Client: The target is a bacterial DUF3024 domain-containing protein, and the site mixes acidic side chains with exposed hydrophobic ones, many on loops. How does a binder cover the greasy parts while accommodating so much negative charge? The starting point is a 94-residue minibinder.

Target sequence: MNQKKATVKRIPPAVRQQADEIVERFNQDVLSARGNARYVARFKGPYLFLDRQDWDNRKPSPICRLEWTGDMIAWEFAIYKYSKNSYDPDEWMFPGYDHFDGTIEGAMNAGLEAYEP

Starting binder: PGPPRSPEEYDRRIRRLAREFRRKALAGTFTREEAERRLREGLPGYSPATDPEFRFLSRALLAYIEDLARKRRARAAAQLRAAGLDPEAVARAR

Modelled complex:
Amino acid sequence: MNQKKATVKRIPPAVRQQADEIVERFNQDVLSARGNARYVARFKGPYLFLDRQDWDNRKPSPICRLEWTGDMIAWEFAIYKYSKNSYDPDEWMFPGYDHFDGTIEGAMNAGLEAYEP
Amino acid sequence: PGPPRSPEEYDRRIRRLAREFRRKALAGTFTREEAERRLREGLPGYSPATDPEFRFLSRALLAYIEDLARKRRARAAAQLRAAGLDPEAVARAR
């Protein structure tokens, strides 16, 4: 039972390490074949922010946010909306929504379709 | 709540329900029956039988959430197998 979103613990250090490894592996295995794009992970509280550096940009742009729920296969997801400059966990009809499966990999695949490099 | 008073309110209600259903799917507590009840309660005056746009959106939403729930269950089962457990036996014990 979830009492509140904020009562789920901060992302544990071991989970942060796993997330970093997943992101780096995705960059190497998936993104190197698609060109010069790489995801960059940022952690704040229960949130994992996935930004992406595409080769035409000077710095990473926000793509999506994951919220830790206690389970590596059950992350909550919010796509970033540039029209609102915010993450929108209520938005579900964006290109690539069906790639999100609760995993960090699913989120990165969804982000590739939603925001093509 | 009454019927949505604008297309914008209708869209907001669908999006809030989608977030709720996604959360339940990821938590392993999603059922189609409950989701259909929530749609009826949250969007009074709308029916798949009488509103083709609602039929399309509710079907697309439920299909998406059911697929997410299926993927979540498959990943949970894979985690159990990686730990040397039988997912079917664990499911029967519940």
């Amino acid at each position: 039972m979830n009492q509140k979103k904020a009562t789920v613990k901060r992302i544990p250090p071991a989970v942060r390490q796993q997330a970093d490894e997943i992101v780096e592996r995705f960059n190497q295995d998936v993104l190197s074949a698609r060109g010069n794009a790489r995801y960059v992970a940022r952690f704040k509280g229960p949130y994992l922010f996935l930004d992406r550096q595409d080769w035409d940009n000077r710095k990473p742009s926000p793509i999506c946010r994951l919220e830790w729920t206690g389970d590596m296969i059950a992350w909550e997801f919010a796509i970033y909306k540039y029209s609102k400059n915010s993450y929108d966990p209520d938005e579900w009809m964006f290109p690539g929504y069906d790639h999100f499966d609760g995993t960090i990999e699913g989120a990165m695949n969804a982000g590739l379709e939603a925001y093509e490099p | 709540p009454g019927p949505p008073r604008s297309p914008e309110e209708y869209d907001r209600r669908i999006r809030r329900l989608a977030r709720e259903f996604r959360r339940k799917a990821l938590a392993g507590t999603f059922t189609r029956e409950e989701a259909e009840r929530r749609l009826r309660e949250g969007l009074p005056g709308y029916s798949p039988a009488t509103d083709p746009e609602f039929r399309f959106l509710s079907r697309a939403l439920l299909a998406y959430i059911e697929d997410l729930a299926r993927k979540r269950r498959a990943r949970a089962a894979a985690q159990l197998r990686a730990a040397g457990l039988d997912p079917e036996a664990v499911a029967r014990a519940r």

Consultant: It uses two helices. On binder helix 1, arginines pair with target Glu76, Asp90 and Glu91. On helix 3, binder Leu61 and Tyr64 rest against target Trp92, while later turns meet target Asp71, Ile73 and Asp101. All structures and outcomes here are computed, not measured. Each design mutates the parent, the best binder so far, and is compared with it.

Client: Does Leu26Tyr with Leu57His damage the interface?

Consultant: Yes, predicted binding suffers. Binder Leu26 lies against target Ala74 and Phe100, and binder Leu57 grazes target Trp92 and Met93. The variant cannot be placed reliably, so its contacts are unknown. Polar rings may suit these nonpolar neighbours poorly.

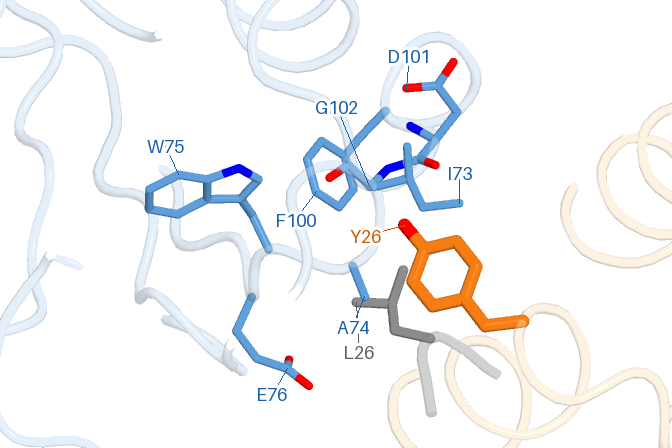
Leu26Tyr, with the old side chain gray, the new one orange, and target residues including Ala74 and Phe100 blue. In every panel, a dashed line is a polar contact in that particular model; a bond that most other predictions lack is treated as absent in the text.

Client: Would Arg19His with Leu57Phe bind any differently from the parent?

Consultant: Yes, more weakly, by prediction. Binder Arg19 rests on target Pro89 and forms a salt bridge with target Asp90. No dependable pose emerges, but histidine, shorter and mostly neutral, probably cannot keep that bridge. Phenylalanine's share is unclear.

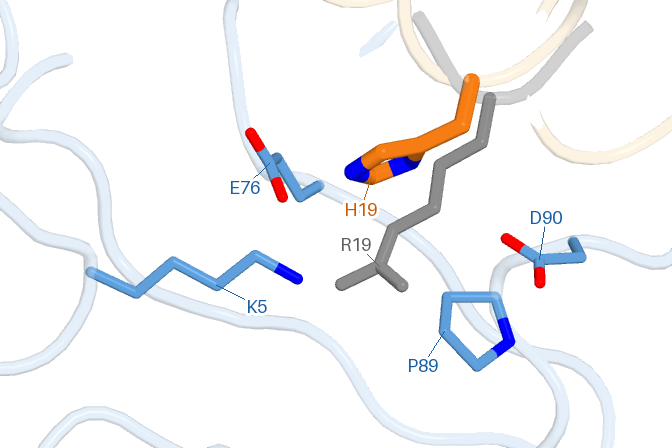
Arg19His laid onto the parent's pose, near target Pro89 and Asp90.

Client: How does Arg22Val with Leu61Tyr compare in affinity?

Consultant: It is predicted to fall short of the parent. Binder Arg22 hydrogen-bonds to the backbone of target Phe77 and Pro89, which a valine side chain cannot do. Tyrosine may also disturb the fit against target Trp92, though the variant's placement is uncertain.

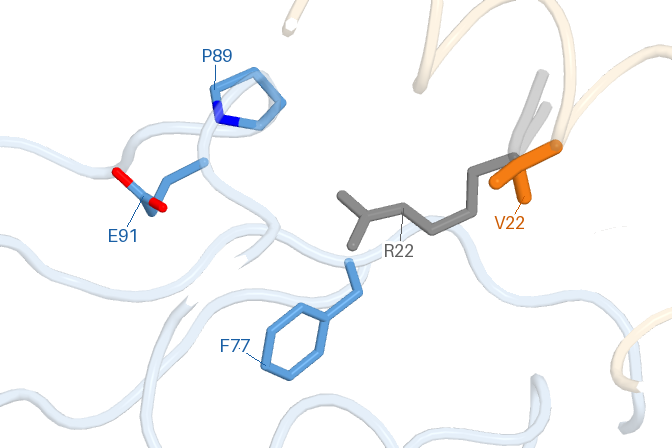
Arg22Val laid onto the parent's pose, near target Phe77 and Pro89.

Client: Does Arg15Asn with Leu26His lose or gain affinity?

Consultant: It loses predicted affinity and has no clear binding mode. Neutral asparagine cannot reproduce the salt bridge from binder Arg15 to target Glu91, and histidine brings polarity where leucine meets target Ala74 and Phe100. Either could be responsible.

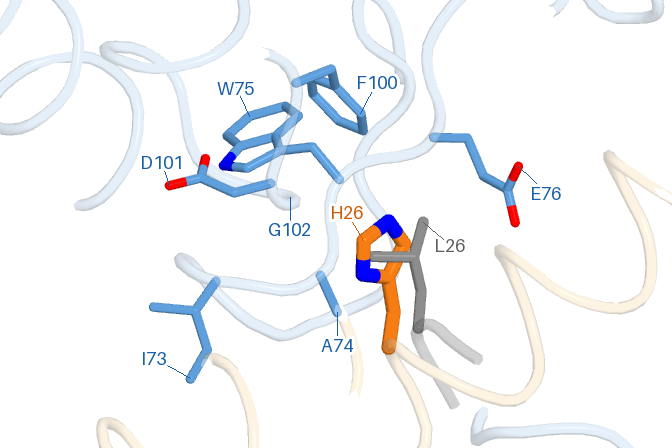
Leu26His near target Ala74 and Phe100.

Client: Is Arg72Tyr with Arg75Leu harmful to the interface?

Consultant: Yes, binding is expected to suffer. Binder Arg72 and Arg75 pair with target Asp71 and Asp101 respectively, and both lean on target Ile73. The mutations remove both charges, but without a trustworthy pose the cause stays open.

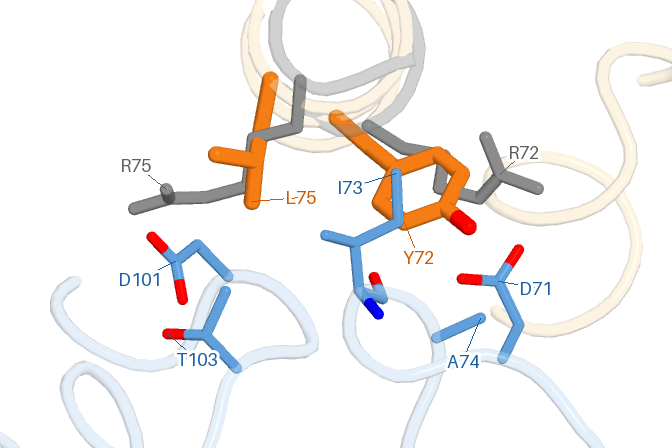
Arg72Tyr and Arg75Leu laid onto the parent's pose, near target Asp71, Ile73 and Asp101.

Client: Would Arg72His with Arg75Leu change the binding?

Consultant: Yes, it is predicted to bind far more strongly, and becomes the parent. Both salt bridges go, but binder His72 touches target Ile73 and hydrogen-bonds to its backbone, while binder Leu75 sits against target Ile73 and Asp101. Only position 72 differs from the previous design, so histidine is favored over tyrosine here, perhaps for that hydrogen bond.

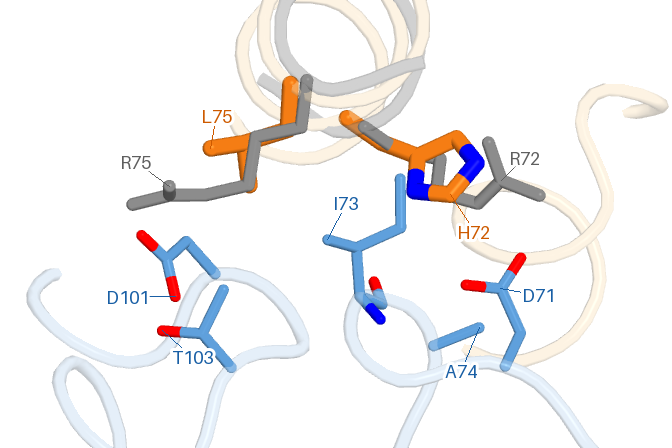
Arg72His and Arg75Leu near target Asp71, Ile73 and Asp101.

Client: How does Arg22Gly with Leu61Ala measure up to this parent?

Consultant: Its computed affinity falls far short, with no settled pose. Glycine removes the side chain that bonds to the target backbone, and can destabilize a helix. Alanine offers target Trp92 much less surface than leucine. Both losses plausibly matter.

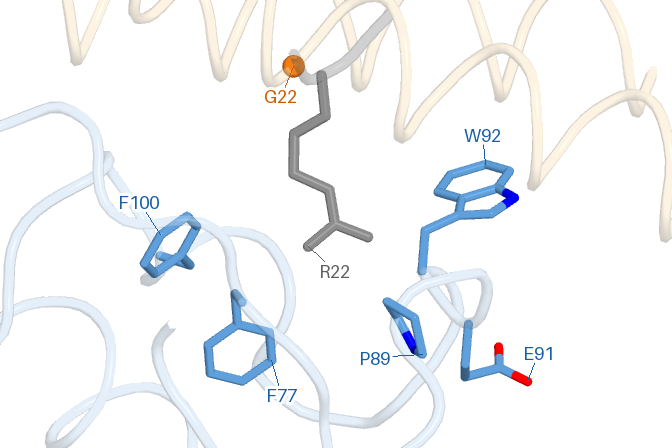
Arg22Gly laid onto the parent's pose, near target Phe77, Pro89 and Trp92.

Client: Is affinity gained or lost with Arg19Glu and Ala76Phe?

Consultant: A large loss is predicted. Binder Ala76 only brushes target Ile73, and where phenylalanine would sit is unresolved. The likelier cause is the charge reversal, which could turn attraction to target Asp90 into repulsion.

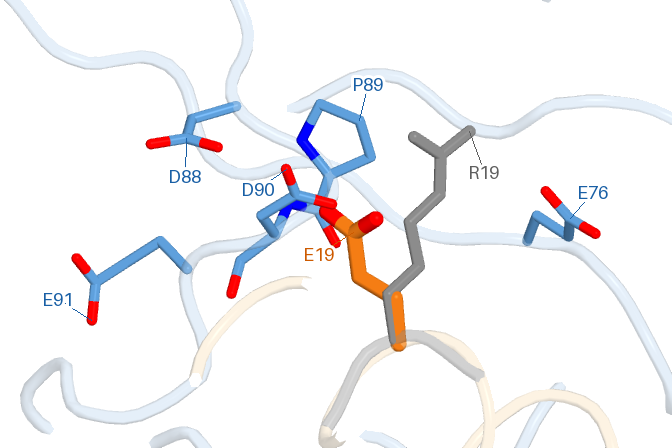
Arg19Glu laid onto the parent's pose, near target Asp88, Pro89 and Asp90.

Client: Does His72Arg with Gln79Arg hurt the interface?

Consultant: No, predicted binding benefits, and both mutations are kept. Binder Arg72 trades histidine's contacts with target Ile73 for a salt bridge to target Asp71. Binder Arg79 pairs with the same aspartate while touching Ile73 as glutamine does. The new bridges apparently outweigh the losses, which include some packing of binder Arg19 on target Asp90.

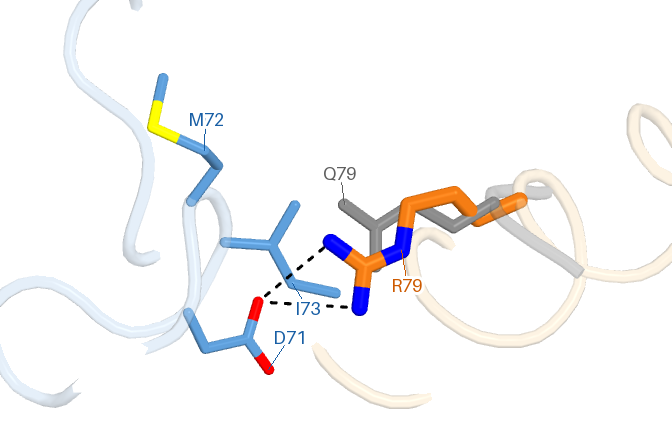
Gln79Arg near target Asp71 and Ile73.

Client: Would Asp67Glu with Arg79Gln bind any differently?

Consultant: Yes, far more weakly in the predictions. Binder Gln79 still touches target Ile73 but lacks the bridge to target Asp71, probably the main cost. However, binder position 67 also loses its faint contact with target Asp98, and binder Leu75 comes away from target Asp101.

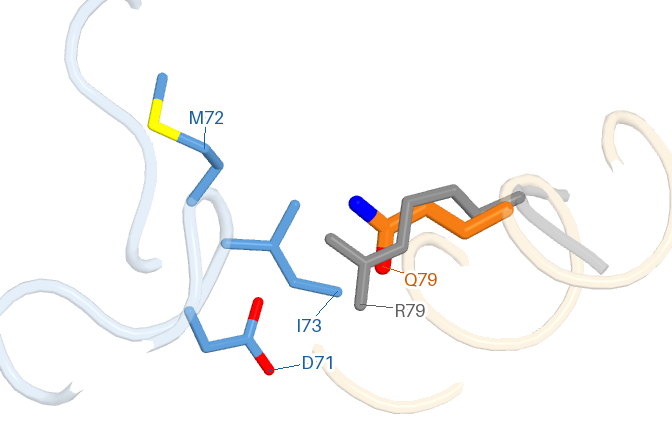
Arg79Gln near target Asp71 and Ile73.

Client: Where does Arg19Ala with Leu68Phe stand against the parent?

Consultant: Far below it in predicted affinity. Alanine cannot form a salt bridge with target Asp90, and phenylalanine may crowd the spot where binder Leu68 meets target Asp101. With no reliable pose, both explanations are inferences.

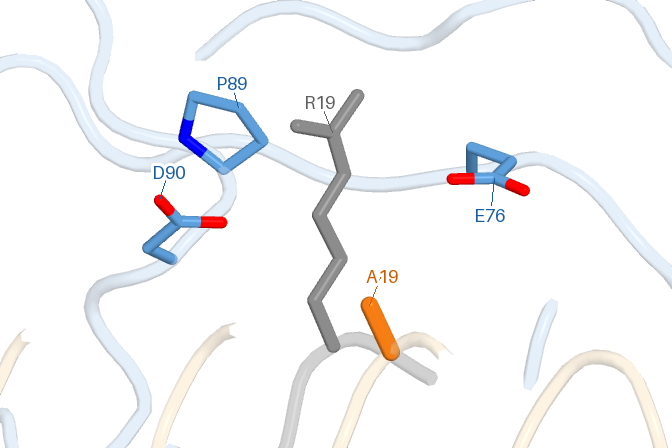
Arg19Ala laid onto the parent's pose, near target Pro89 and Asp90.

Client: Does Arg16Asn with Tyr64Ile gain or lose affinity?

Consultant: It is expected to lose a great deal, and its placement is uncertain. Binder Arg16 pairs with target Asp90, while binder Tyr64 lies against target Trp92 and Tyr97. Asparagine lacks the charge, and isoleucine probably cannot span those rings as tyrosine does.

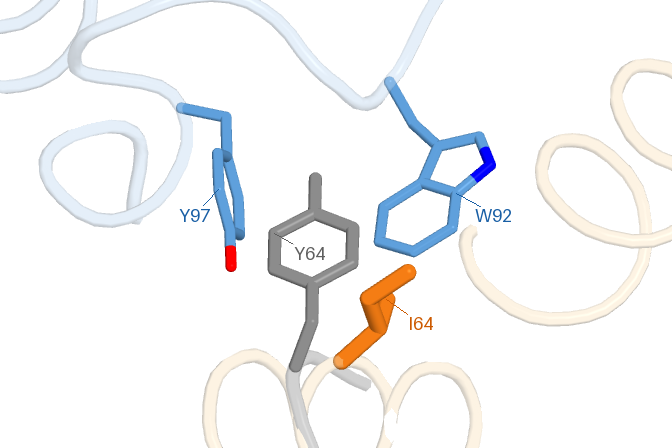
Tyr64Ile laid onto the parent's pose, near target Trp92 and Tyr97.

Client: Do Lys71His and Ala76Tyr damage the interface?

Consultant: Yes, modelled binding suffers badly. Binder Lys71 hydrogen-bonds to the backbone of target Asp98 and rests on target Asp101. Histidine may lack the reach, and tyrosine may be too bulky beside target Ile73, but the new contacts cannot be established.

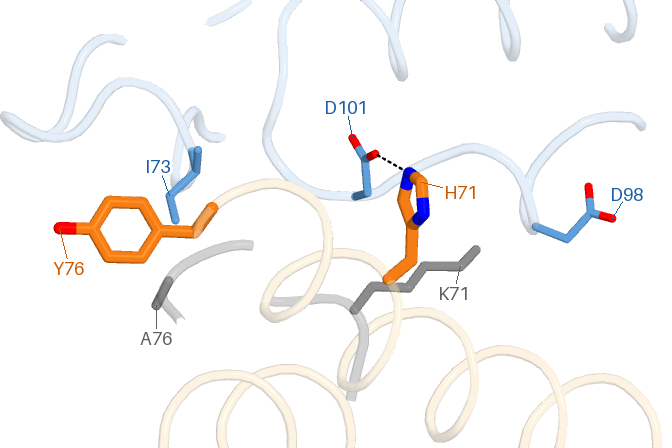
Lys71His and Ala76Tyr near target Ile73, Asp98 and Asp101.

Client: Would Arg59Glu with Ala60Lys alter the binding?

Consultant: Yes, predicted binding is stronger, and both mutations pass into the parent. Binder Ala60 hardly reaches target Trp92, whereas lysine lies against target Trp92, Met93 and Tyr97. Its long hydrocarbon stem and positive tip can both suit aromatic rings. Binder Arg19 also gains packing on target Asp90, and binder Tyr64 on target Asp98. Position 59 makes no lasting contact either way, though an indirect effect is possible.

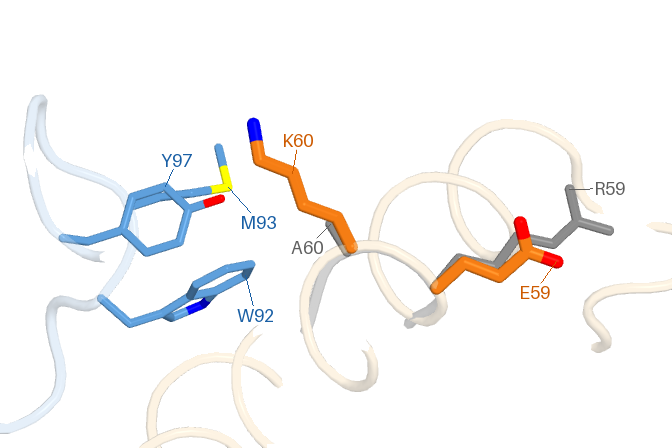
Arg59Glu and Ala60Lys, with target Trp92, Met93 and Tyr97.

Client: How does Lys60Ala with Arg72Phe compare?

Consultant: It closely matches the parent in predicted affinity, so the parent stays. Alanine gives up nearly all of lysine's packing, and phenylalanine swaps the bridge to target Asp71 for contact with target Ile73. Binder Leu26 also picks up target Gly102. Gains may offset losses, or neither mutation may matter much.

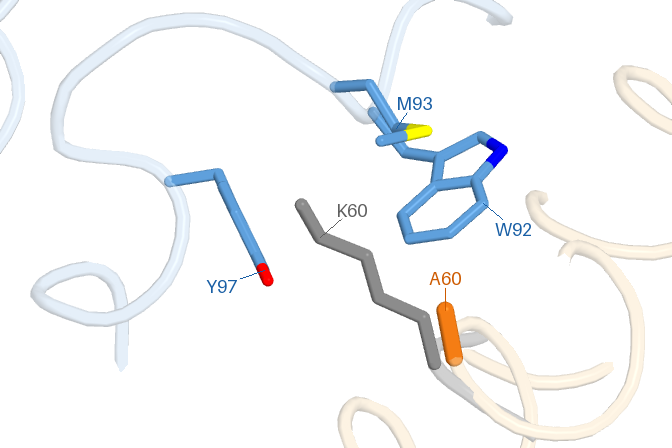
Lys60Ala near target Trp92, Met93 and Tyr97.

Client: Do Leu75Lys and Arg79Glu raise or lower affinity?

Consultant: They lower predicted affinity. Binder Lys75 gains a salt bridge to target Asp101, but binder Lys71 loses its hold on target Asp98 and Asp101. Binder Glu79 keeps touching target Ile73 while forfeiting the bridge to target Asp71. The new charge pair seems too little compensation.

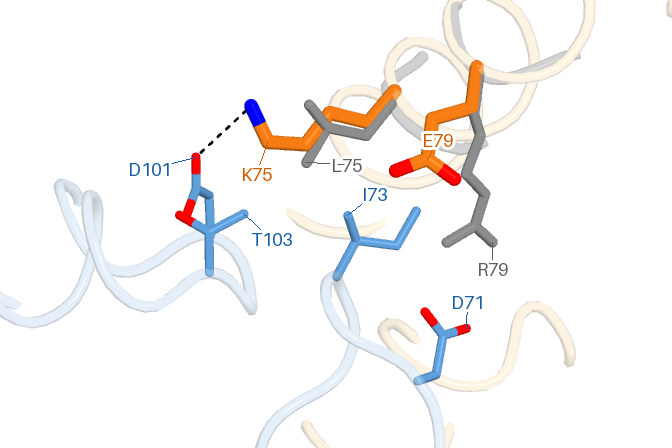
Leu75Lys and Arg79Glu near target Asp71, Ile73 and Asp101.

Client: Does Ala18Gly with Leu57Phe impair the interface?

Consultant: Yes, computed binding suffers. Glycine loses most of alanine's contact with target Trp92, while phenylalanine meets target Met93 just as leucine does. Binder Lys60 slips off target Trp92 and Tyr97, and binder Lys71 loses its backbone hydrogen bond. New contacts with target Phe100 and Gly102 suggest a shift in how the binder sits.

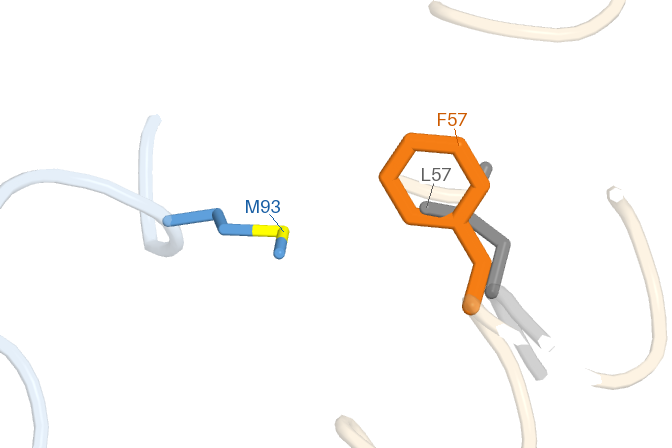
Leu57Phe near target Met93.

Client: Would Arg19Glu with Arg79Val bind differently from the parent?

Consultant: Yes, it is predicted to bind far more weakly, with no credible pose. Glutamate probably repels target Asp90, and valine cannot pair with target Asp71, so each helix gives up a salt bridge.

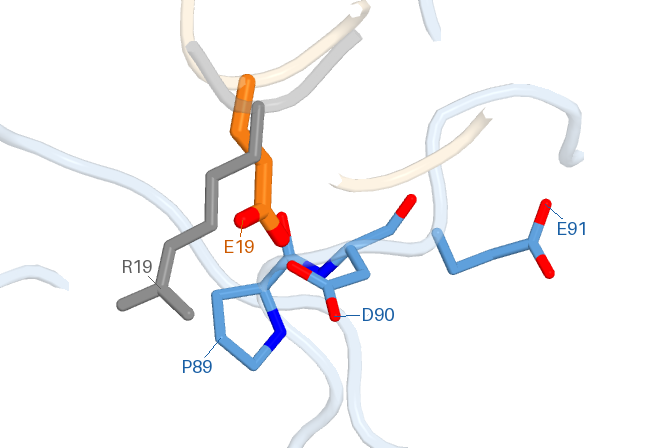
Arg19Glu laid onto the parent's pose, near target Pro89, Asp90 and Glu91.

Client: Which design is best overall?

Consultant: The one carrying Arg59Glu, Ala60Lys, Leu75 from Arg75Leu, and Gln79Arg, with position 72 back at arginine. Its modelled interface is confident, and its predicted binding is far better than the starting binder's.

Final binder: PGPPRSPEEYDRRIRRLAREFRRKALAGTFTREEAERRLREGLPGYSPATDPEFRFLSEKLLAYIEDLARKRRALAAARLRAAGLDPEAVARAR

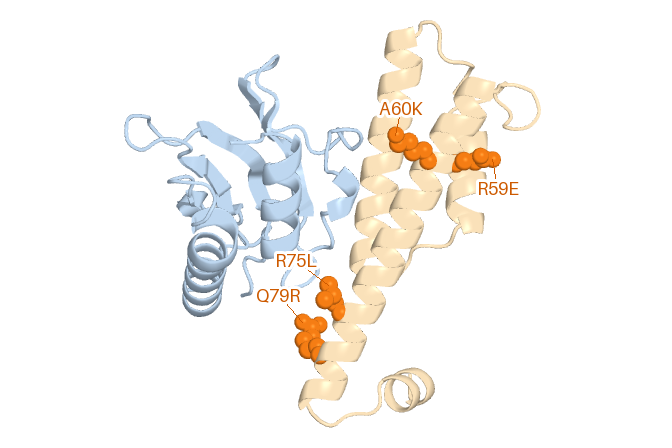
The final complex, with the target pale blue, the binder pale orange, and side chains that differ from the start as orange spheres.

Client: What does this target want from a binder?

Consultant: The predictions favor long, positive side chains facing its acidic loops, notably binder Arg19 at target Asp90 and binder Arg79 at target Asp71. They also favor long hydrogen-bond donors, binder Arg22 and Lys71, that reach the target backbone. Around target Trp92, Met93 and Tyr97, they favor close packing from binder Ala18, Leu57, Lys60, Leu61 and the aromatic Tyr64. Leucine suits binder positions 26, 68 and 75, the last beside target Ile73, so not every nearby acid needs a salt bridge. Binder position 72 is more permissive: arginine, histidine and phenylalanine all appear in designs that fare well, though tyrosine does not.

The predictions disfavor acids at binder positions 19 and 79, shorter side chains at 19, 22 and 71, polar rings at 26, bulky rings at 76, and thinner packing on target Trp92. Because the mutations come in pairs, most of these single-position preferences remain inferences.